Q: The target is an antirepressor protein C-terminal domain-containing protein from Microbulbifer, possibly just one domain of it: MKKEKLFTITQAARTLEMGRNNLLKLLRNSDLLHSREPIRNSPTKAAVQQGLLVAENAEYKRGPVKVPYINTKVTSKGMVWIRDLIEKSSISQAS

The starting binder is an antibody Fv with a heavy and a light chain: VH: QVQLVQSGAEVKKPGASVKVSCKASGYTFTSYPIHWVRQAPGQGLEWMGYINPGSGSTKYNEKFRGKATMTSDTSASTAYMELSSLRSDDTAVYYCARERQVGSPFLYWGQGTTVTVSS VL: DIVMTQSPSTLSASVGDRVTITCKASQDVSIFLAWYQQKPGKAPKLLISDASTLQSGVPSRFSGSGSGTEFTLTISSLQPDDFATYFCQQYLESPPTFGQGTKLEIK

Modelled complex:
Amino acid sequence: MKKEKLFTITQAARTLEMGRNNLLKLLRNSDLLHSREPIRNSPTKAAVQQGLLVAENAEYKRGPVKVPYINTKVTSKGMVWIRDLIEKSSISQAS
Amino acid sequence: QVQLVQSGAEVKKPGASVKVSCKASGYTFTSYPIHWVRQAPGQGLEWMGYINPGSGSTKYNEKFRGKATMTSDTSASTAYMELSSLRSDDTAVYYCARERQVGSPFLYWGQGTTVTVSS
Amino acid sequence: DIVMTQSPSTLSASVGDRVTITCKASQDVSIFLAWYQQKPGKAPKLLISDASTLQSGVPSRFSGSGSGTEFTLTISSLQPDDFATYFCQQYLESPPTFGQGTKLEIK
Repeated sequence: MKKEKLFTITQAARTLEMGRNNLLKLLRNSDLLHSREPIRNSPTKAAVQQGLLVAENAEYKRGPVKVPYINTKVTSKGMVWIRDLIEKSSISQAS
Repeated sequence: QVQLVQSGAEVKKPGASVKVSCKASGYTFTSYPIHWVRQAPGQGLEWMGYINPGSGSTKYNEKFRGKATMTSDTSASTAYMELSSLRSDDTAVYYCARERQVGSPFLYWGQGTTVTVSS
Repeated sequence: DIVMTQSPSTLSASVGDRVTITCKASQDVSIFLAWYQQKPGKAPKLLISDASTLQSGVPSRFSGSGSGTEFTLTISSLQPDDFATYFCQQYLESPPTFGQGTKLEIK
């Protein structure tokens, strides 16, 4: 049975053994997440097109008002891509 | 040629402690955690925890919290695992291991250290 | 903890046979499943990562498949050197956990 599991940023960070905010920063610096409000931390078009991130519609409440936002999820391909990016950055930095 | 070389076999009595070493070479020691995995005779593998030599931070499998203490000496590129209050069911081979990259499986393994606890 | 269950526990086969070993996870582990080979007195050797990625230096007769909760390791044409115990391991969630092992015996 083929099933695509999606990961929250928190789940991805835990699996990759890094802090959630550090993962967000890495993704923004890699042009996979938008850096500026009002769409900060939503997936870029490139990230979605490469199958690395998924934009999920979500809501939060501000008093009686529901406010929409994009809840970013990571695919298994995205997890592997991020893991490889982290390793390449470490090698580049060491040399 | 990442290499992990462990200290030799130990025979201990119940109640004693033992400290197993794992000397790393062929890479930047502080860049990757050292994991510890045990294998009791004729049994499978159990992950015990890791130490991050760069930060000194550790993570333990709850089963081994209070039994195992993981430390490192960055100047010697060596990780250590101390087992306290040894019991006969602590008899096992203890491996140190390193992931290929963080978040991946264990590619590099020490040769194993046999700890035998008998009266 | 995610429980990994292998089947069979022991498998007897002849040189040249196609051999399949199964690993089931108690929870969805996506593709984050590895296979190891272990010979007596030796440390485990990583064969496959990310469910299906063959490690460098591992013979191409080894292959892995699956995702989610069910995974297989296949040896397409069994060789004498393949006589060993095989373990699966999930590394999606801490603690990483191993299957109980499958001992492959050559007739």

Where do they meet?

A: On a patch of helices and loops. With each chain numbered sequentially, the heavy loops reach target E17, R83, D84 and E87, while the light loops cover target K5, F7, T15, S76 and M79 and also reach R83. All structures and outcomes here are computed, with no measurement behind them.

Q: Each step builds on the best design so far, the template. Does R to L at heavy position 100 push affinity up or down?

A: Down, by prediction, so the template stays. Heavy R100, in CDR-H3, only grazes target E87. With leucine the binder takes a different pose, in which this residue brushes target R36, E37 and P38. The arginine may help through its charge near an acidic patch, even with little direct contact.

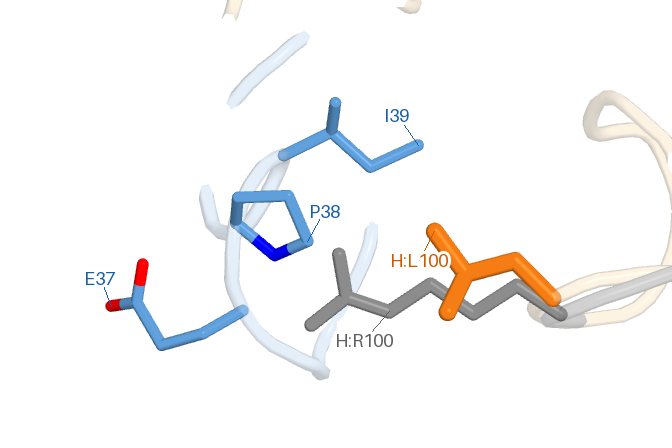
R to L at heavy position 100, with the old binder laid onto the new pose, the old side chain gray, the new one orange, and target E37, P38 and I39 blue. Throughout, dashed lines are the polar contacts of just the one model drawn; the description keeps to bonds found in a majority of the models.

Q: Suppose I introduce S to T at light position 30. What happens to binding?

A: Predicted binding decreases sharply. Light S30, in CDR-L1, rests against target K5 and F7, and with threonine the binder cannot be placed reliably. The hydroxyl is retained, so the added methyl branch may be more than this spot can accommodate.

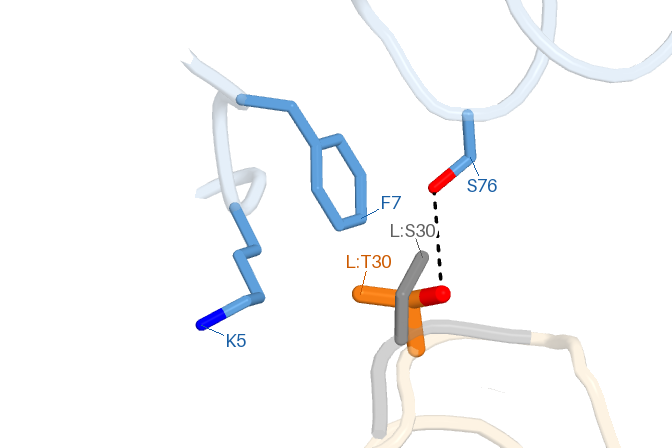
S to T at light position 30, beside target K5, F7 and S76.

Q: Weaker or stronger: the binder with G to Y at heavy position 103?

A: Neither, in the prediction, so glycine stays. Heavy G103 hydrogen-bonds to target R83 through its backbone. Tyrosine gives up that bond, makes one to the backbone of target L16, and lies against L16, E17 and R83. Heavy K59 gains a salt bridge to target E17, heavy V102 shifts from target E17 to I86, and heavy Q101 loses its bond to the target R83 backbone. The gains and losses seem to cancel.

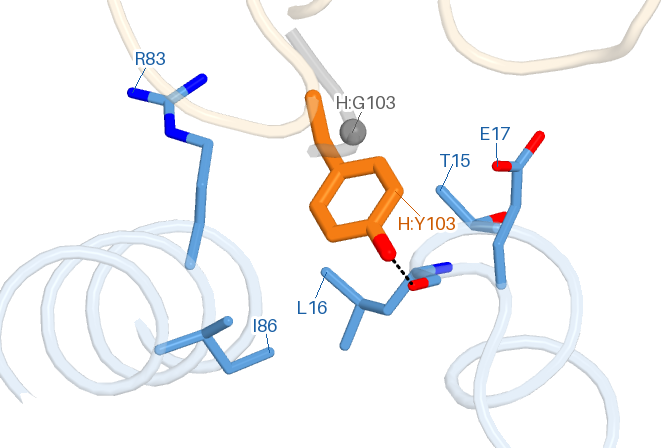
G to Y at heavy position 103, among target T15, L16, E17, R83 and I86.

Q: I'd welcome your opinion on whether D to Q at light position 28 moves affinity up or down.

A: Far down, as modelled. Light D28, in CDR-L1, sits against target K5, and the glutamine variant has no dependable pose. Glutamine is longer and uncharged, so a lost attraction to the lysine is a plausible cause.

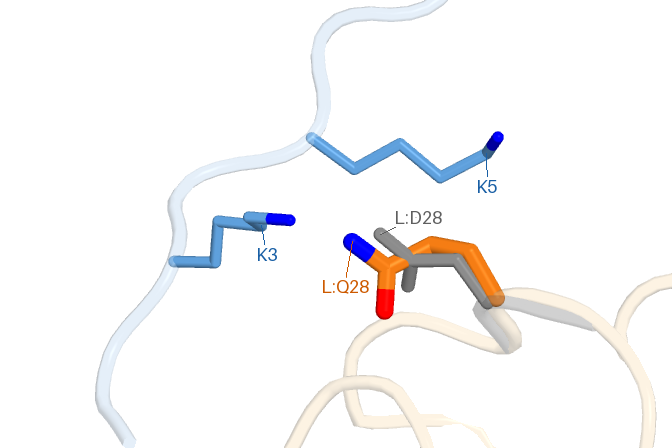
D to Q at light position 28, laid onto the template's pose near target K3 and K5.

Q: What happens to binding with S to D at light position 30?

A: It is expected to fall steeply. Serine's contacts with target K5 and F7 give way to an uncertain placement of the whole binder. An acid might seem suited to the lysine, but it would also lie by the nonpolar phenylalanine. Aspartate and threonine are both larger than serine, which suggests that space is tight.

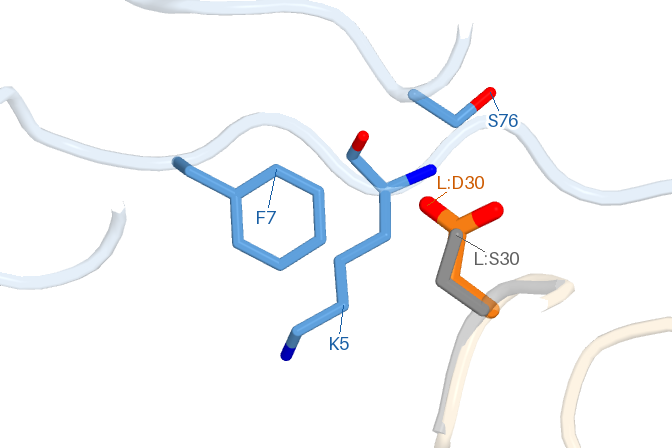
S to D at light position 30, laid onto the template's pose near target K5, F7 and S76.

Q: Weaker or stronger with D to A at light position 28?

A: Much weaker, the prediction says. The side chain that meets target K5 is cut to a methyl group, and no convincing pose emerges. Since a short neutral residue fares as poorly as a long one, glutamine's length is unlikely to be the whole explanation.

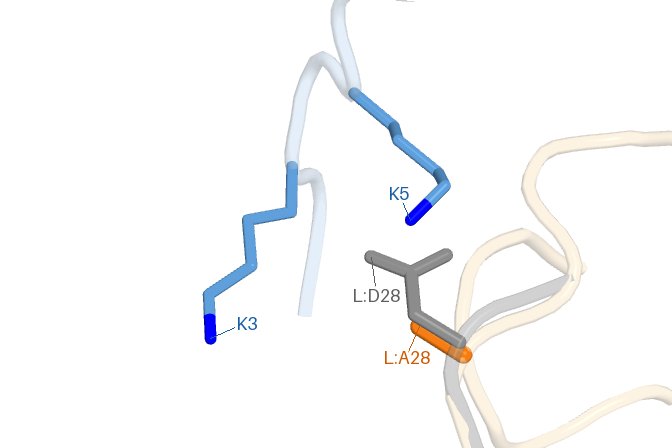
D to A at light position 28, laid onto the template's pose near target K3 and K5.

Q: Does Q to H at heavy position 101 push affinity up or down?

A: Neither direction, it seems from the prediction, and glutamine stays. Heavy Q101 hydrogen-bonds to target D84 and the R83 backbone, and leans on R83 and E87. Histidine keeps only the E87 contact. Heavy Y32 also loses its hydrogen bond to target E87, but heavy R100 forms a salt bridge there, which may compensate.

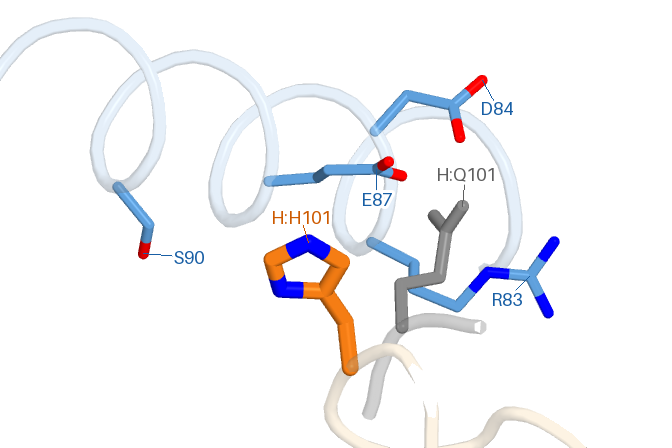
Q to H at heavy position 101, beside target R83, D84, E87 and S90.

Q: Say I introduce Y to H at heavy position 50. What happens to binding?

A: Predicted binding increases, and heavy H50 enters the template. The tyrosine, in CDR-H2, touches target E17 and hydrogen-bonds to it, whereas the smaller histidine scarcely reaches it. The contacts do not explain this gain.

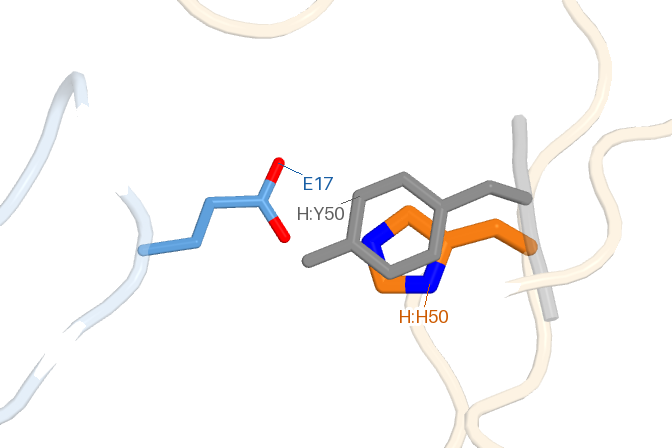
Y to H at heavy position 50, near target E17.

Q: Weaker or stronger: that template with Y to K at heavy position 32?

A: Stronger, as computed, so heavy K32 is carried forward with H50. The tyrosine, in CDR-H1, rests on target E87 and makes a hydrogen bond to it. Lysine forms a salt bridge instead, and its flexible, positive side chain probably complements the glutamate better than a neutral ring does.

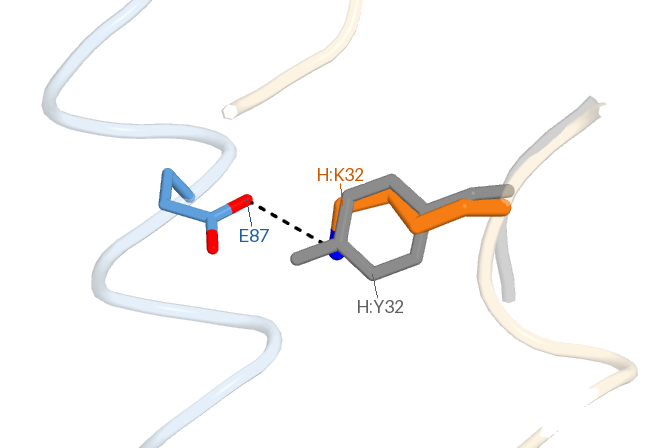
Y to K at heavy position 32, near target E87.

Q: Which way does L to D at light position 92 push affinity?

A: Down a long way, by prediction. Light L92, in CDR-L3, nestles against target K5, F7 and T15, and its backbone hydrogen-bonds to T15. With aspartate there is no trustworthy pose. A carboxylate is costly to take out of water and is probably a poor substitute for leucine against the aromatic ring.

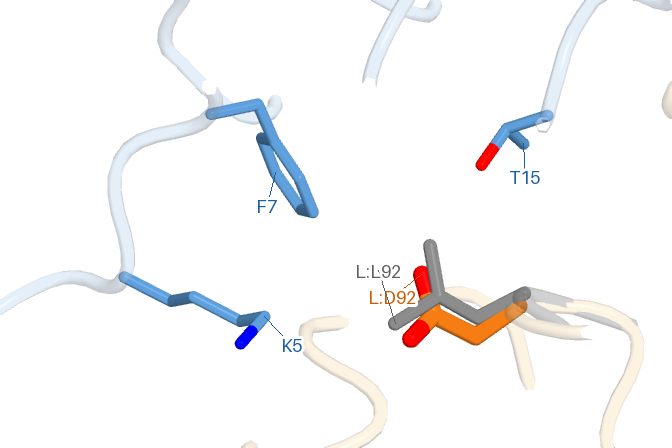
L to D at light position 92, laid onto the template's pose near target K5, F7 and T15.

Q: What happens to binding if I introduce D to W at light position 50?

A: Modelled binding drops heavily. Light D50, in CDR-L2, forms a salt bridge with target R83, while the tryptophan variant finds no settled position on the target. The replacement removes a charge and adds a large ring, and either could be responsible.

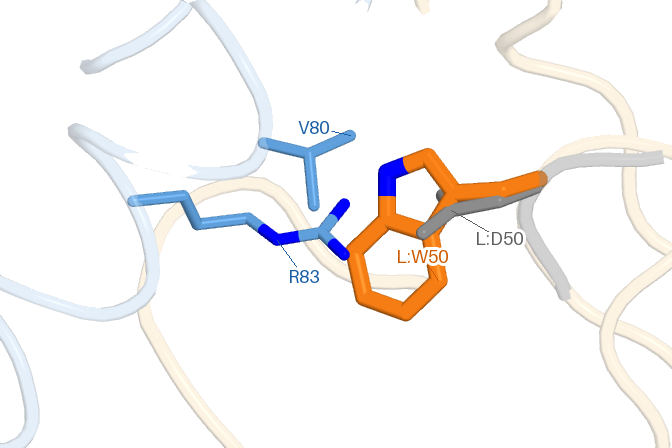
D to W at light position 50, laid onto the template's pose near target V80 and R83.

Q: Weaker or stronger with R to L at heavy position 100, now that the template has heavy H50 and K32?

A: Weaker again in the prediction, so arginine stays. Both side chains only skim target E87, so direct contacts do not account for the difference. A longer-range benefit of the positive charge, or a role in shaping the loop, would fit both results.

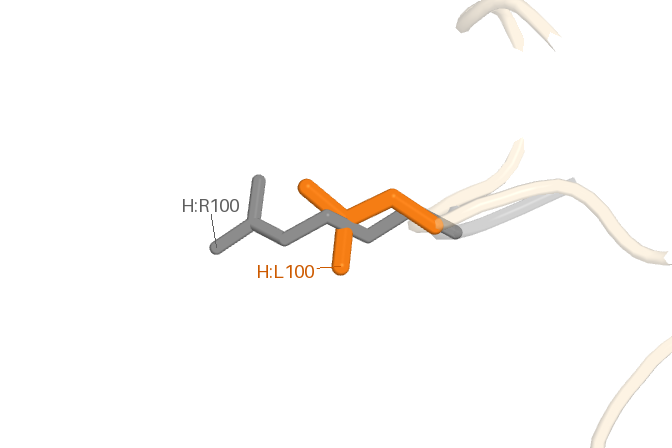
R to L at heavy position 100, with no target residue close enough to be drawn.

Q: And does D to Q at light position 28 send affinity up or down on this template?

A: Down, though the predicted loss is less severe than before. This time glutamine lies against target K5, as aspartate does. Contact alone thus seems insufficient, which again points to the negative charge, although no salt bridge is modelled there.

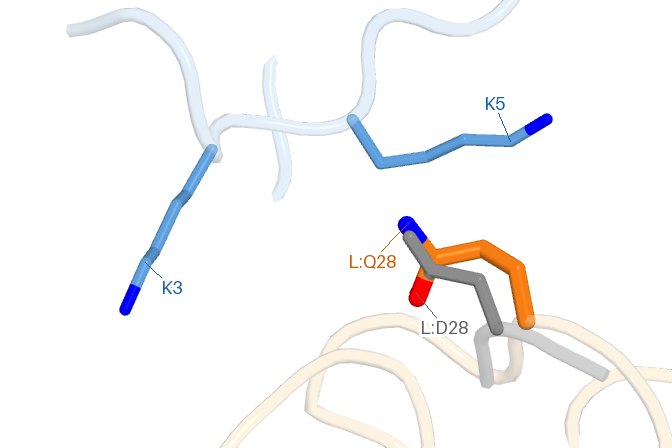
D to Q at light position 28, beside target K3 and K5.

Q: Suppose I introduce D to G at light position 28. What does binding do?

A: It is predicted to decrease greatly. Glycine loses the contact with target K5 and makes no lasting one elsewhere. It may also loosen the loop, but what it shares with alanine and glutamine is the missing carboxylate.

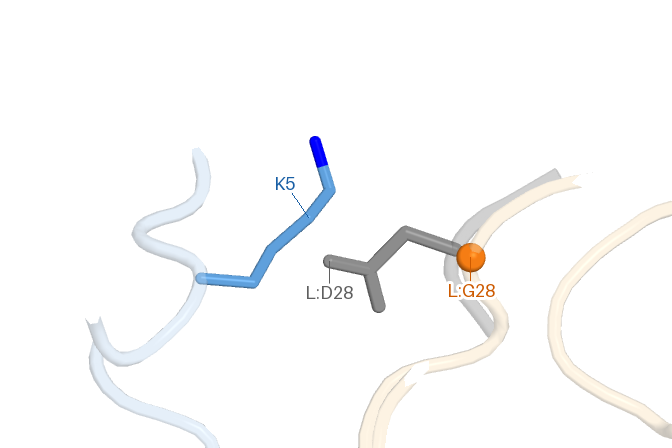
D to G at light position 28, near target K5.

Q: Weaker or stronger: the binder with G to L at heavy position 103?

A: Stronger, by prediction, and heavy L103 joins the template. Leucine keeps glycine's backbone hydrogen bond to target R83 and adds packing against T15, L16, M79 and R83. Around it, heavy V102 gains contact with target L16, light F32 meets target V80, and light S30 hydrogen-bonds to target S76. In exchange, heavy Q101 loses its bond to the target R83 backbone, heavy S104 leaves that arginine, and light S30 leaves target F7. Leucine appears to fill a partly nonpolar space between helices while preserving the backbone bond that the bulkier tyrosine gives up.

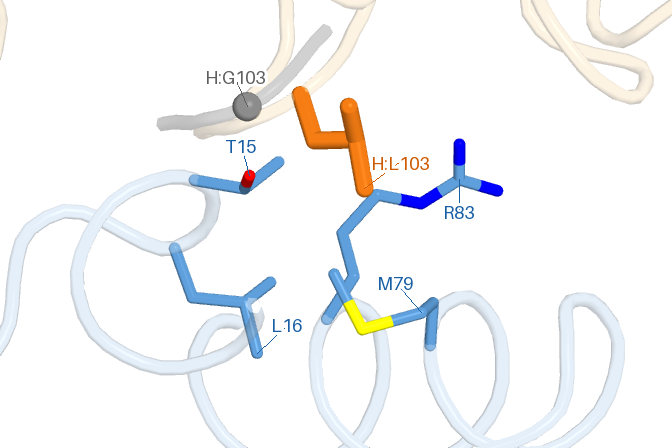
G to L at heavy position 103, among target T15, L16, M79 and R83.

Q: Which design comes out best overall?

A: The one with three heavy-chain replacements: Y to K at position 32, Y to H at position 50 and G to L at position 103. It is predicted to be far better than the start, with a confidently modelled interface. Its sequence is: VH: QVQLVQSGAEVKKPGASVKVSCKASGYTFTSKPIHWVRQAPGQGLEWMGHINPGSGSTKYNEKFRGKATMTSDTSASTAYMELSSLRSDDTAVYYCARERQVLSPFLYWGQGTTVTVSS VL: DIVMTQSPSTLSASVGDRVTITCKASQDVSIFLAWYQQKPGKAPKLLISDASTLQSGVPSRFSGSGSGTEFTLTISSLQPDDFATYFCQQYLESPPTFGQGTKLEIK

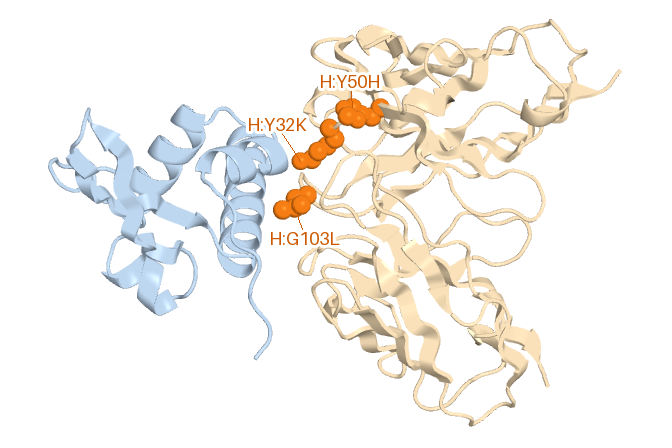
The whole final complex, with the target pale blue, the binder pale orange, and the side chains that differ from the start as orange spheres.

Q: What does this target want from a binder?

A: The predictions favor matched charges around a nonpolar center. Target E87 suits a positive partner, heavy K32, and target R83 a negative one, light D50. They favor leucine at heavy 103, against target T15, L16, M79 and R83, and at light 92, against target K5 and F7. Near target K5 they also prefer aspartate at light 28 and a small serine at light 30.

In support, heavy V102 covers target L16 and E17, light F32 covers target V80, and light S67 in the framework hydrogen-bonds to target K2. Heavy Q101 bonds to target D84, though histidine does about as well. Heavy H50 is preferred to tyrosine and heavy R100 to leucine, despite little direct contact.

The predictions argue against neutralizing light 28, enlarging light 30, putting an acid at light 92, or trading the acid at light 50 for a bulky ring. They favor leaving those light-chain contacts intact and refining charge and fit in the heavy loops.